# Antibody edits against a Streptomyces immunity protein

The target is immunity protein 22 of a polymorphic toxin system from an unclassified Streptomyces, or possibly one domain of it. Its site spans a helical stretch, several strands and neighbouring loops.

Target sequence: MGYYPSAWLAYGVQIPDTSSDQLEDALGTLDGQRGDQADHVGYLHAGRYDDEDSYLVTQATEAEIGSSVVVAPNRATAEQYADWDHNLAAAARALGMTDPIEPSWLLIAHVA

Starting antibody Fv: VH: QVQLQESGPGLVKPSETLSLTCTVSGFSISLNSWHWVRQAPGKGLEWLGVIFAGGNTRYNTPFTSRLTISVDTSKNQFSLKLSSVTAADTAVYYCARDYLRDFMHWGQGTLVTVSS VL: EIVLTQSPDFQSVTPKEKVTITCRASQSVKHYLHWYQQKPDQSPKLLIKHVRVLESGIPSRFSGSGSGTDFTLTINSLEAEDAATYYCQQGYSGPWTFGQGTKLEIK

Predicted starting complex, target first:
Amino acid sequence: MGYYPSAWLAYGVQIPDTSSDQLEDALGTLDGQRGDQADHVGYLHAGRYDDEDSYLVTQATEAEIGSSVVVAPNRATAEQYADWDHNLAAAARALGMTDPIEPSWLLIAHVA
Amino acid sequence: QVQLQESGPGLVKPSETLSLTCTVSGFSISLNSWHWVRQAPGKGLEWLGVIFAGGNTRYNTPFTSRLTISVDTSKNQFSLKLSSVTAADTAVYYCARDYLRDFMHWGQGTLVTVSS
Amino acid sequence: EIVLTQSPDFQSVTPKEKVTITCRASQSVKHYLHWYQQKPDQSPKLLIKHVRVLESGIPSRFSGSGSGTDFTLTINSLEAEDAATYYCQQGYSGPWTFGQGTKLEIK
């Protein structure tokens, strides 16, 4: 059994531990996300093997160990951020979250 | 809309190198992971390898000594080279886009025949 | 390497019948199990991602279920256009393997 360390750079928010079934059900209720399909909300389970955290994300890039990825997260337009924030807020609400979310660029350490 | 198209020679001689290119339109190649999959005539799908954002690659075990996947960001293309081919490498070759661990977008496929 | 085994390899079915195709993984793939449809001379098409989520534009007669190592694709009220080969695929751990395929023919 091998472990594969990597990192994700993603625009989104960490959420309480949420099962894939709950995430899929919630995201399936969303009607008409803004922007291109590439800007639509997904989710990640990432972190330690068998002790992963849950995240809602719109932009996600995985970098494998031993590489670097050139990213310019501040290069998104105001319209793109507005679309991403709207989509993430809708997803969080569909999960029953009552507090406002504050999405940001996340660097997530991951071992699979 | 994201589109992928394979291109390259349809006929390769045994022991030579099979070389294919996938041209991506509608999305920047530098932000995703990109895969090659093949299908021998009458057979199932076989995953060959991936190139990640950042340039690292991972290959299916039987191919680690023969397969090279590379990217050319200026042309929005990624490529496959498979060395020392035999008739067993005759297949339709597909490129595919990886988004959150699924293959939503595929090229149309290109048949490569290995024959003397 | 995670081996995916589909059953059956081939099935000849009558229109409007229900079809069930199974996929068994040699170890858990969690929810990273996907189903593809491939018609002759065409690229594979993603039908269902993450066990049960239908892709946009896929008819509701398709459904997926299962967990961990045992998964099922169900086609309710089969139509002639569903004649194709169906593959499961795991995206959990590289190499990202495919099942051997199930070919459906319509009588």
């Amino acid at each position: 059994m091998g472990y594969y360390p990597s990192a994700w750079l993603a625009y989104g928010v960490q959420i309480p531990d949420t099962s894939s079934d709950q995430l899929e059900d919630a995201l399936g209720t969303l009607d008409g996300q803004r922007g291109d399909q590439a800007d639509h909300v997904g989710y990640l389970h990432a972190g330690r093997y068998d002790d992963e955290d849950s995240y809602l994300v719109t932009q996600a890039t995985e970098a494998e160990i031993g590489s670097s990825v050139v990213v310019a997260p501040n290069r998104a337009t105001a319209e793109q951020y507005a679309d991403w924030d709207h989509n993430l807020a809708a997803a969080a609400r569909a999960l029953g979250m009552t507090d406002p979310i504050e999405p940001s660029w996340l660097l997530i350490a991951h071992v699979a | 809309q994201v589109q992928l198209q394979e291109s390259g020679p349809g006929l390769v001689k045994p022991s030579e190198t099979l070389s294919l290119t996938c041209t991506v339109s509608g999305f920047s190649i530098s932000l995703n992971s990109w895969h090659w999959v093949r299908q021998a005539p009458g057979k199932g799908l076989e995953w060959l390898g991936v190139i990640f954002a950042g340039g690292n690659t991972r290959y299916n075990t039987p191919f680690t000594s023969r397969l090279t996947i590379s990217v050319d960001t200026s042309k929005n293309q990624f490529s496959l080279k498979l060395s020392s081919v035999t008739a067993a490498d005759t297949a339709v070759y597909y490129c595919a886009r990886d988004y959150l661990r699924d293959f939503m977008h595929w090229g149309q496929g290109t048949l490569v025949t290995v024959s003397s | 390497e995670i081996v995916l085994t589909q059953s059956p390899d081939f099935q000849s079915v009558t229109p409007k019948e229900k079809v069930t195709i199974t996929c068994r993984a040699s170890q858990s793939v969690k929810h990273y199990l996907h189903w593809y449809q491939q018609k002759p001379d065409q690229s594979p098409k993603l039908l269902i991602k993450h066990v049960r989520v239908l892709e946009s534009g896929i008819p509701s007669r398709f459904s997926g279920s299962g967990s961990g190592t045992d998964f099922t694709l169900t086609i309710n009220s089969l139509e002639a256009e569903d004649a194709a080969t169906y593959y499961c695929q795991q995206g959990y751990s590289g190499p990202w393997t495919f099942g051997q395929g199930t070919k459906l023919e319509i009588k």

Binder residues are marked heavy or light, and each chain is numbered sequentially. All structures and outcomes here are computed, not measured. Each mutant is built on and compared with the best design so far, the incumbent.

## Heavy Phe52→His + Asn56→Tyr + Arg58→Tyr + light Arg52→Asn

Problem: What follows from changing CDR-H2 and CDR-L2 together?

Solution: Predicted affinity falls, and no reliable pose emerges. Neutral replacements cannot keep the salt bridges from heavy Arg58 to target Glu64, or from light Arg52 to target Asp21 and Asp25, which may contribute.

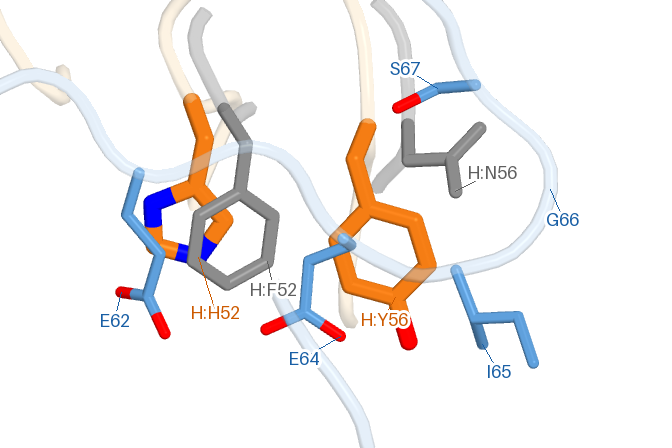
Heavy Asn56→Tyr + Phe52→His are overlaid on the incumbent's pose near target Glu64 and Ser67, with old side chains gray, new ones orange and target residues blue. These views use one predicted model apiece and draw its polar contacts as dashes; the text follows the consensus of the predictions, so the two can differ.

## Heavy Leu31→Asn + light Lys30→Arg + Arg52→Lys

Problem: How do these charge-preserving edits fare?

Solution: Computed binding goes down. Heavy Leu31 and light Lys30 only graze the target, and lysine keeps light Arg52's charge. With the new pose uncertain, contacts do not explain the loss.

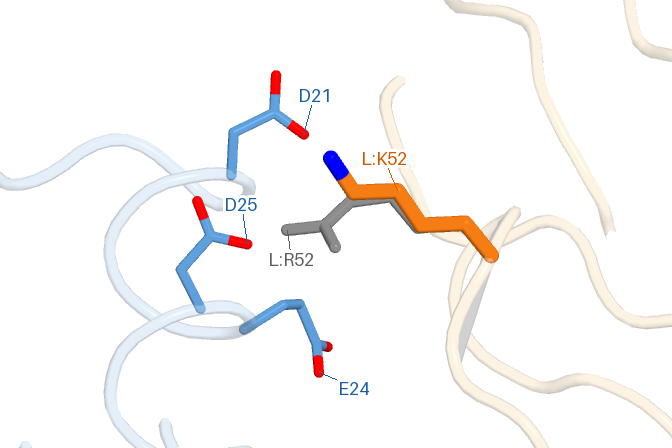
Light Arg52→Lys is overlaid on the incumbent's pose near target Asp21 and Asp25.

## Heavy Leu31→His + light Lys30→Asn + Arg52→Asn

Problem: What if those light positions turn neutral?

Solution: Predicted affinity falls sharply. The pose is unresolved, but removing positive charges near target Asp21, Asp25 and Glu52 plausibly costs attraction.

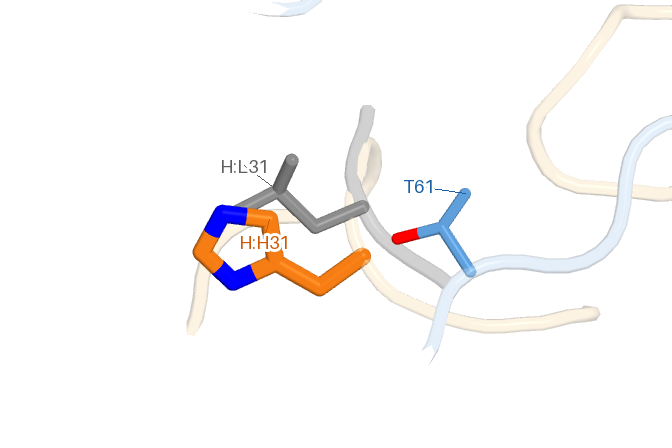
Heavy Leu31→His is overlaid on the incumbent's pose beside target Thr61.

## Heavy Phe52→Lys + Tyr99→Ile + light His31→Gln + Arg52→Lys

Problem: What happens when mostly aromatic residues are exchanged?

Solution: Predicted binding is greatly reduced, with no dependable pose. The mutant may miss heavy Phe52 resting against target Glu64, or light His31 hydrogen-bonding to target Tyr43.

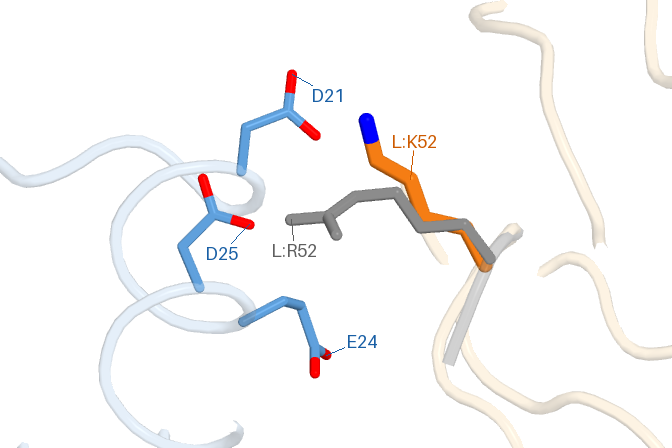
Light Arg52→Lys is overlaid on the incumbent's pose near target Asp21, Glu24 and Asp25.

## Light Val53→Ser

Problem: What does a hydroxyl do here in CDR-L2?

Solution: Predicted affinity rises, making this the incumbent. Valine lies against target Glu24; serine keeps that contact and adds a hydrogen bond. The carboxylate probably prefers a smaller, less hydrophobic neighbour.

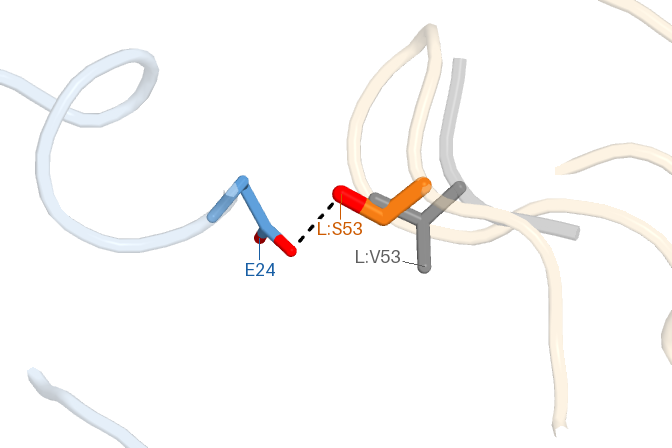
Light Val53→Ser appears beside target Glu24.

## Heavy Phe52→His + Asn56→Leu + Tyr99→Ile

Problem: How do these CDR-H2 and CDR-H3 replacements compare?

Solution: Computed binding drops steeply, leaving the pose uncertain. In the incumbent, heavy Tyr99 hydrogen-bonds to the backbone of target His40 and Thr58. Isoleucine's side chain cannot, though the CDR-H2 edits near target Glu64 and Ser67 may also matter.

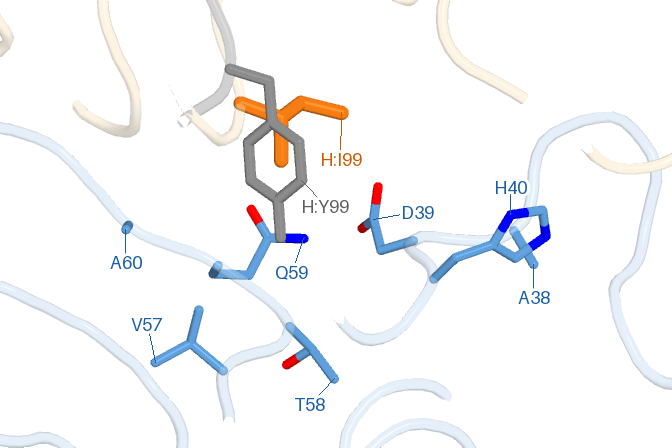
Heavy Tyr99→Ile is shown with target His40 and Thr58.

## Heavy Phe52→Lys + Asn56→Ser + Arg101→Asn + light Lys30→His

Problem: What does redistributing positive charge do?

Solution: It is predicted to weaken binding greatly. No pose is trustworthy, but the edits remove heavy Arg101's salt bridge to target Glu62 and light Lys30's to target Glu52. The new lysine apparently cannot compensate.

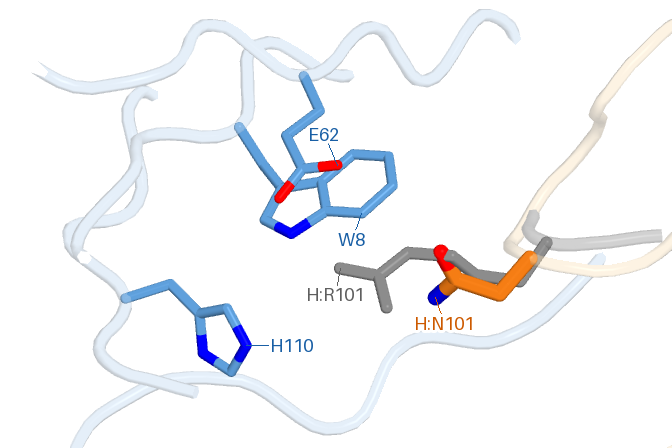
Heavy Arg101→Asn appears near target Trp8, Glu62 and His110.

## Heavy Arg58→Trp + Leu100→Met + Met104→Asn

Problem: How does changing charge and shape together fare?

Solution: Predicted affinity falls steeply, without a settled pose. Tryptophan cannot salt-bridge target Glu64. The fit of heavy Leu100 against target Gly42 and Val57, and of heavy Met104 against target Gln37, may also be lost.

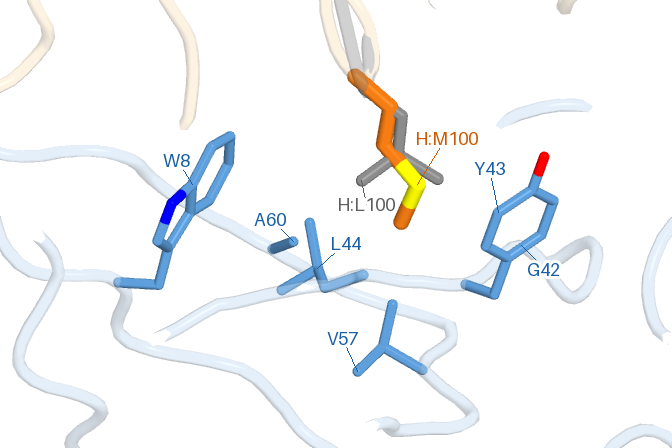
Heavy Leu100→Met is shown among target Trp8, Gly42, Leu44 and Val57.

## Heavy Leu31→Glu + light Arg52→Lys + Ser53→Gly

Problem: What comes of an acid in CDR-H1 and smaller CDR-L2 residues?

Solution: Predicted binding is improved, and all these edits carry forward. Heavy Glu31 keeps the backbone hydrogen bond to target Thr61 and adds a salt bridge to target Arg75. Light Lys52 still pairs with target Asp21 and Asp25, while light Gly53 gives up serine's hydrogen bond. Elsewhere, heavy Arg97 gains a salt bridge to target Asp39. No single edit can take the credit.

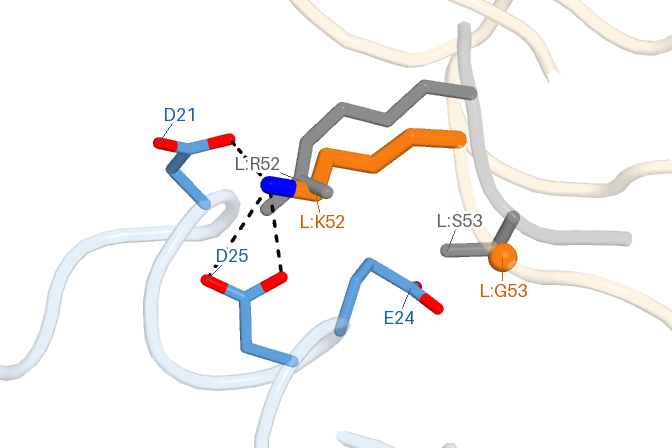
Light Arg52→Lys + Ser53→Gly appear with target Asp21, Glu24 and Asp25.

## Heavy Phe27→Tyr + Glu31→Leu + His105→Tyr + light Lys52→Arg

Problem: How do two tyrosines and two reversions combine?

Solution: Computed binding goes up, giving a new incumbent. Heavy Tyr27 in CDR-H1 adds a hydrogen bond to target Asp39, which phenylalanine only rests against, and heavy Tyr105 brushes target Gln37 and Ala38. Light Lys49 gains a salt bridge to target Glu24, and light His50 a hydrogen bond to target Tyr43. Together these may outweigh losing the bridge to target Arg75.

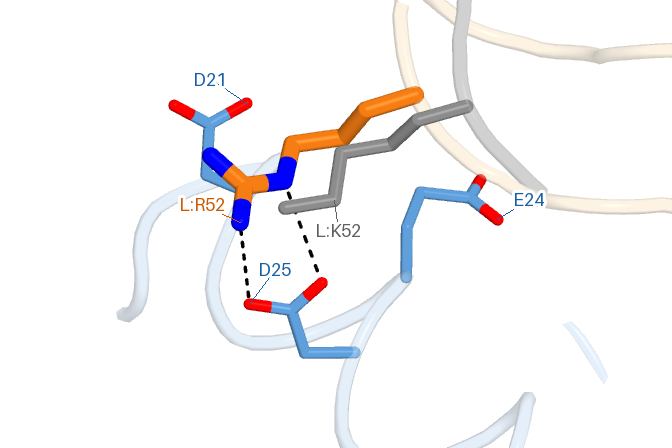
Light Lys52→Arg is shown near target Asp21 and Asp25.

## Heavy Tyr27→Phe + Phe52→Leu + light Val51→Ala + Arg52→Lys

Problem: What is the effect of these conservative trims?

Solution: Predicted affinity falls. Lacking the hydroxyl, heavy Phe27 loses the hydrogen bond to target Asp39, and light Lys52 loses the salt bridge to target Asp21. Heavy Leu52 still meets target Glu64, while light position 51 makes no lasting contact either way. The cause is not isolated.

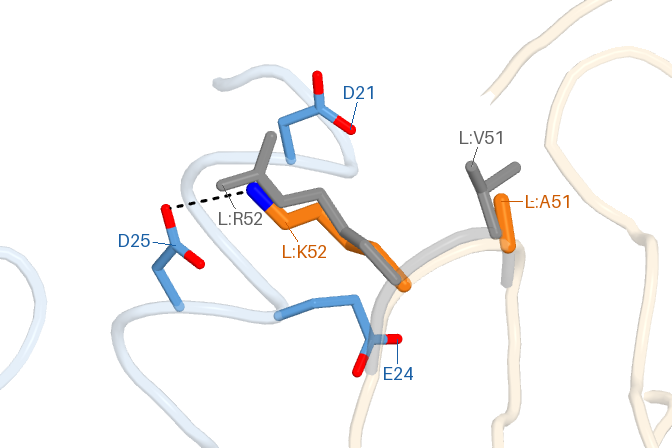
Light Arg52→Lys + Val51→Ala appear with target Asp21, Glu24 and Asp25.

## Heavy Tyr105→Leu

Problem: Does the ring ending CDR-H3 matter?

Solution: Predicted binding is reduced without it. Either residue only skims the target, but with leucine, heavy Tyr27 loses target Asp39 and heavy Val2 loses target Ala38. The ring may hold these binder residues in position.

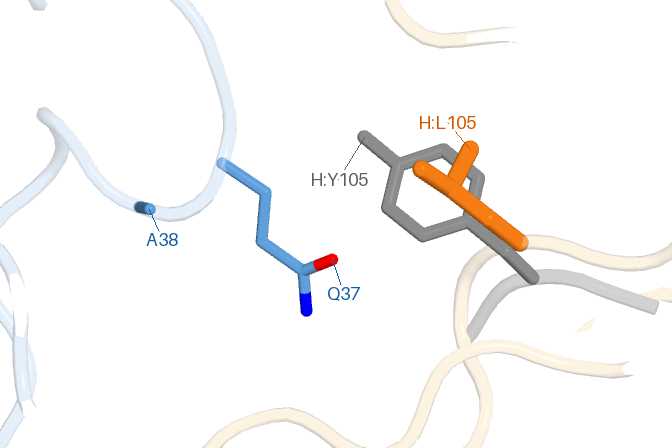
Heavy Tyr105→Leu is shown beside target Gln37 and Ala38.

## Heavy Asn56→Thr + Arg97→Met + Tyr105→Glu + light Arg52→Tyr

Problem: How does a more negative binder fare?

Solution: Computed binding goes far down. Salt bridges vanish from heavy Arg97 to target Asp39 and from light Arg52 to target Asp21 and Asp25, as does heavy Asn56's hydrogen bond to target Glu64. Light Tyr52 still touches the helix, but packing seems a poor substitute for charge.

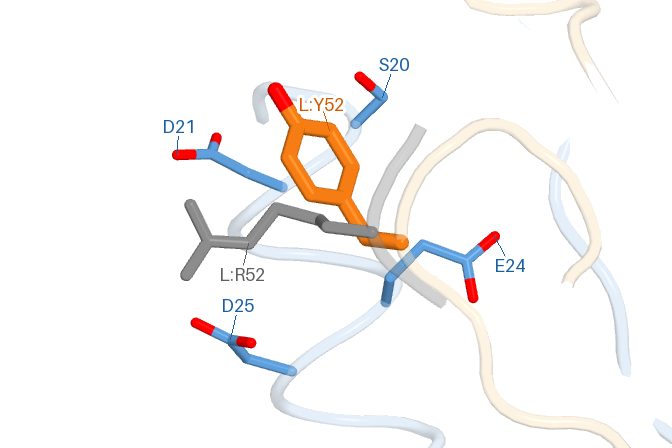
Light Arg52→Tyr appears near target Asp21, Glu24 and Asp25.

## Heavy Leu31→Phe + Arg58→Gln + Tyr99→Arg + light His50→Val

Problem: What results from relocating rings and charge?

Solution: Predicted affinity falls sharply. Heavy Phe31 gains broad packing, including against target Leu9 and Trp105. However, heavy Gln58 loses target Glu64, heavy Arg99 keeps the backbone bond but not tyrosine's packing, and light Val50 loses hydrogen bonds to target Glu24 and Tyr43. These losses probably dominate.

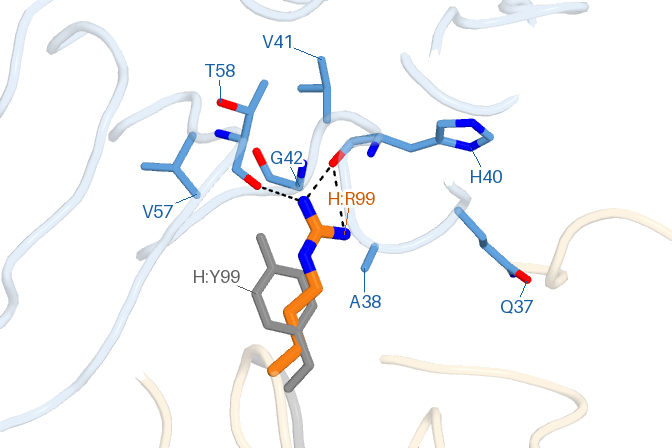
Heavy Tyr99→Arg is shown with target Ala38, His40 and Thr58.

## Heavy Asn56→Pro + Arg97→His + Tyr99→Phe

Problem: What happens with fewer hydrogen-bond donors?

Solution: The combination is predicted to weaken binding. The pose shifts: heavy Pro56 loses the bond to target Glu64, heavy His97 the bridge to target Asp39, and heavy Phe99 the backbone bond to target His40. These polar links may help orient the antibody.

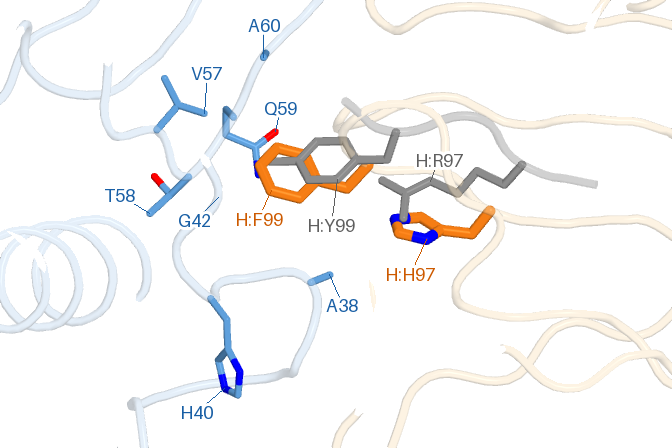
Heavy Tyr99→Phe + Arg97→His appear near target Ala38, His40 and Val57.

## Heavy Ala53→Gly + Asn56→Gln + Arg101→Phe + light Gly53→Ser

Problem: How does restoring serine fare alongside these heavy edits?

Solution: Predicted binding is much reduced, and the pose is unreliable. Phenylalanine cannot salt-bridge target Glu62, and heavy Gly53 lacks alanine's methyl to set against target Val69; either could contribute.

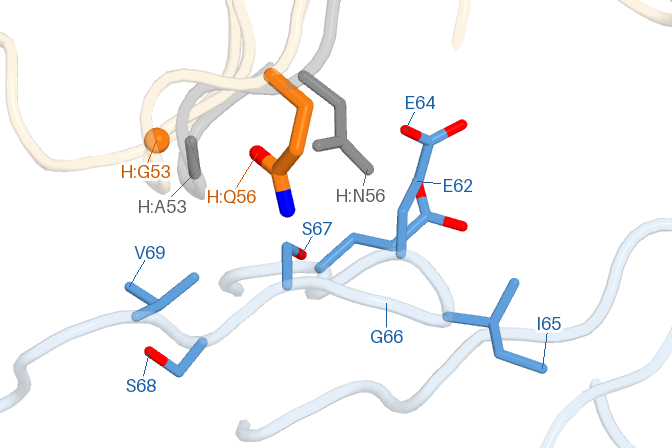
Heavy Asn56→Gln + Ala53→Gly are overlaid on the incumbent's pose near target Glu64 and Val69.

## Light Lys49→Asn

Problem: What does this framework edit do?

Solution: Computed binding drops steeply. Lysine lies against target Glu24 and forms a salt bridge, whereas the shorter, neutral asparagine hardly reaches it. Light His50 also loses that glutamate, suggesting that lysine organizes this patch.

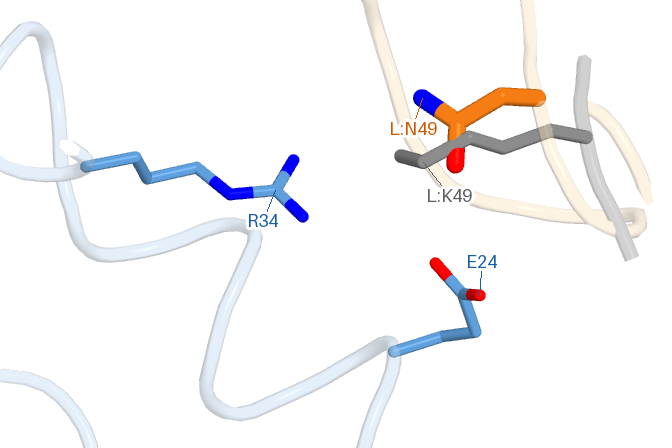
Light Lys49→Asn is shown with target Glu24 and Arg34.

## Light Arg52→Lys

Problem: What does this exchange do alone?

Solution: Predicted binding is essentially unchanged, so the incumbent stays. Lysine keeps the salt bridge to target Asp25 and lies against target Asp21 and Glu24. The bridge to target Asp21 and light Lys49's to target Glu24 disappear, so retaining positive charge here may matter more than exact pairing.

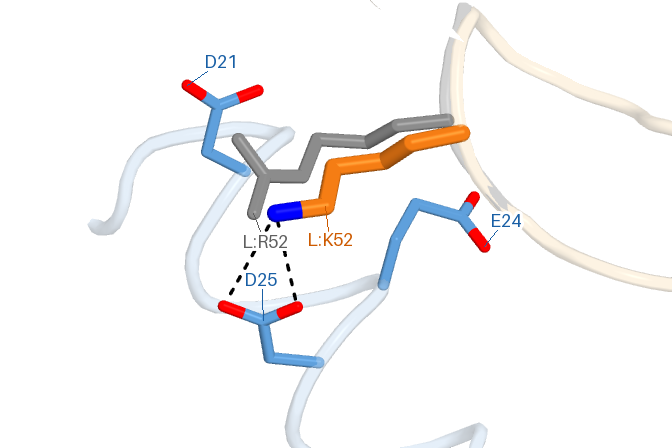
Light Arg52→Lys appears beside target Asp21, Glu24 and Asp25.

## What this target wants

The best design carries heavy Phe27→Tyr + His105→Tyr + light Val53→Gly, and its predicted affinity is far above the start's.

Final sequence: VH: QVQLQESGPGLVKPSETLSLTCTVSGYSISLNSWHWVRQAPGKGLEWLGVIFAGGNTRYNTPFTSRLTISVDTSKNQFSLKLSSVTAADTAVYYCARDYLRDFMYWGQGTLVTVSS VL: EIVLTQSPDFQSVTPKEKVTITCRASQSVKHYLHWYQQKPDQSPKLLIKHVRGLESGIPSRFSGSGSGTDFTLTINSLEAEDAATYYCQQGYSGPWTFGQGTKLEIK

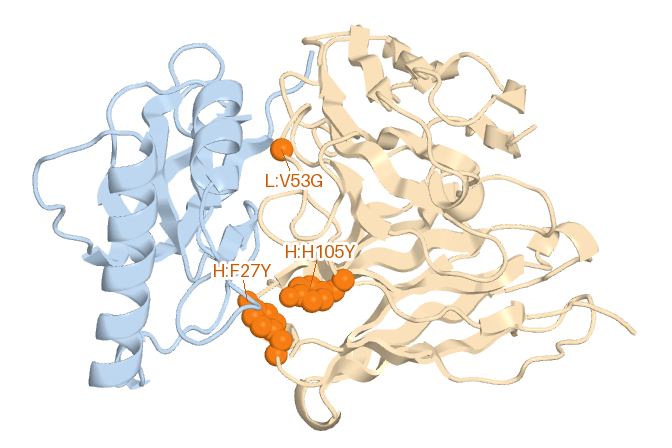
The whole final complex shows the target pale blue and the binder pale orange, with side chains that differ from the start as orange spheres.

The predictions favor positive side chains facing the target's acids. Light Lys49 at target Glu24 has the clearest support, and light position 52 accepts arginine or lysine near target Asp21 and Asp25. Heavy Arg58, Arg97 and Arg101 meet target Glu64, Asp39 and Glu62 respectively, though their evidence comes from combined edits.

Along the target loop from Gln37 to His40, the predictions favor tyrosines: heavy Tyr27 and Tyr99 pack and hydrogen-bond, while heavy Tyr105 seems to help indirectly. The best design also keeps hydrophobic heavy Leu100 against target Trp8, Leu44 and Val57, hydrogen-bonding heavy Asn56 and light His50, and a small residue at light position 53.

The models argue against neutralizing the basic residues, stripping the tyrosines of rings or hydroxyls, and trading polar contacts for hydrophobic bulk.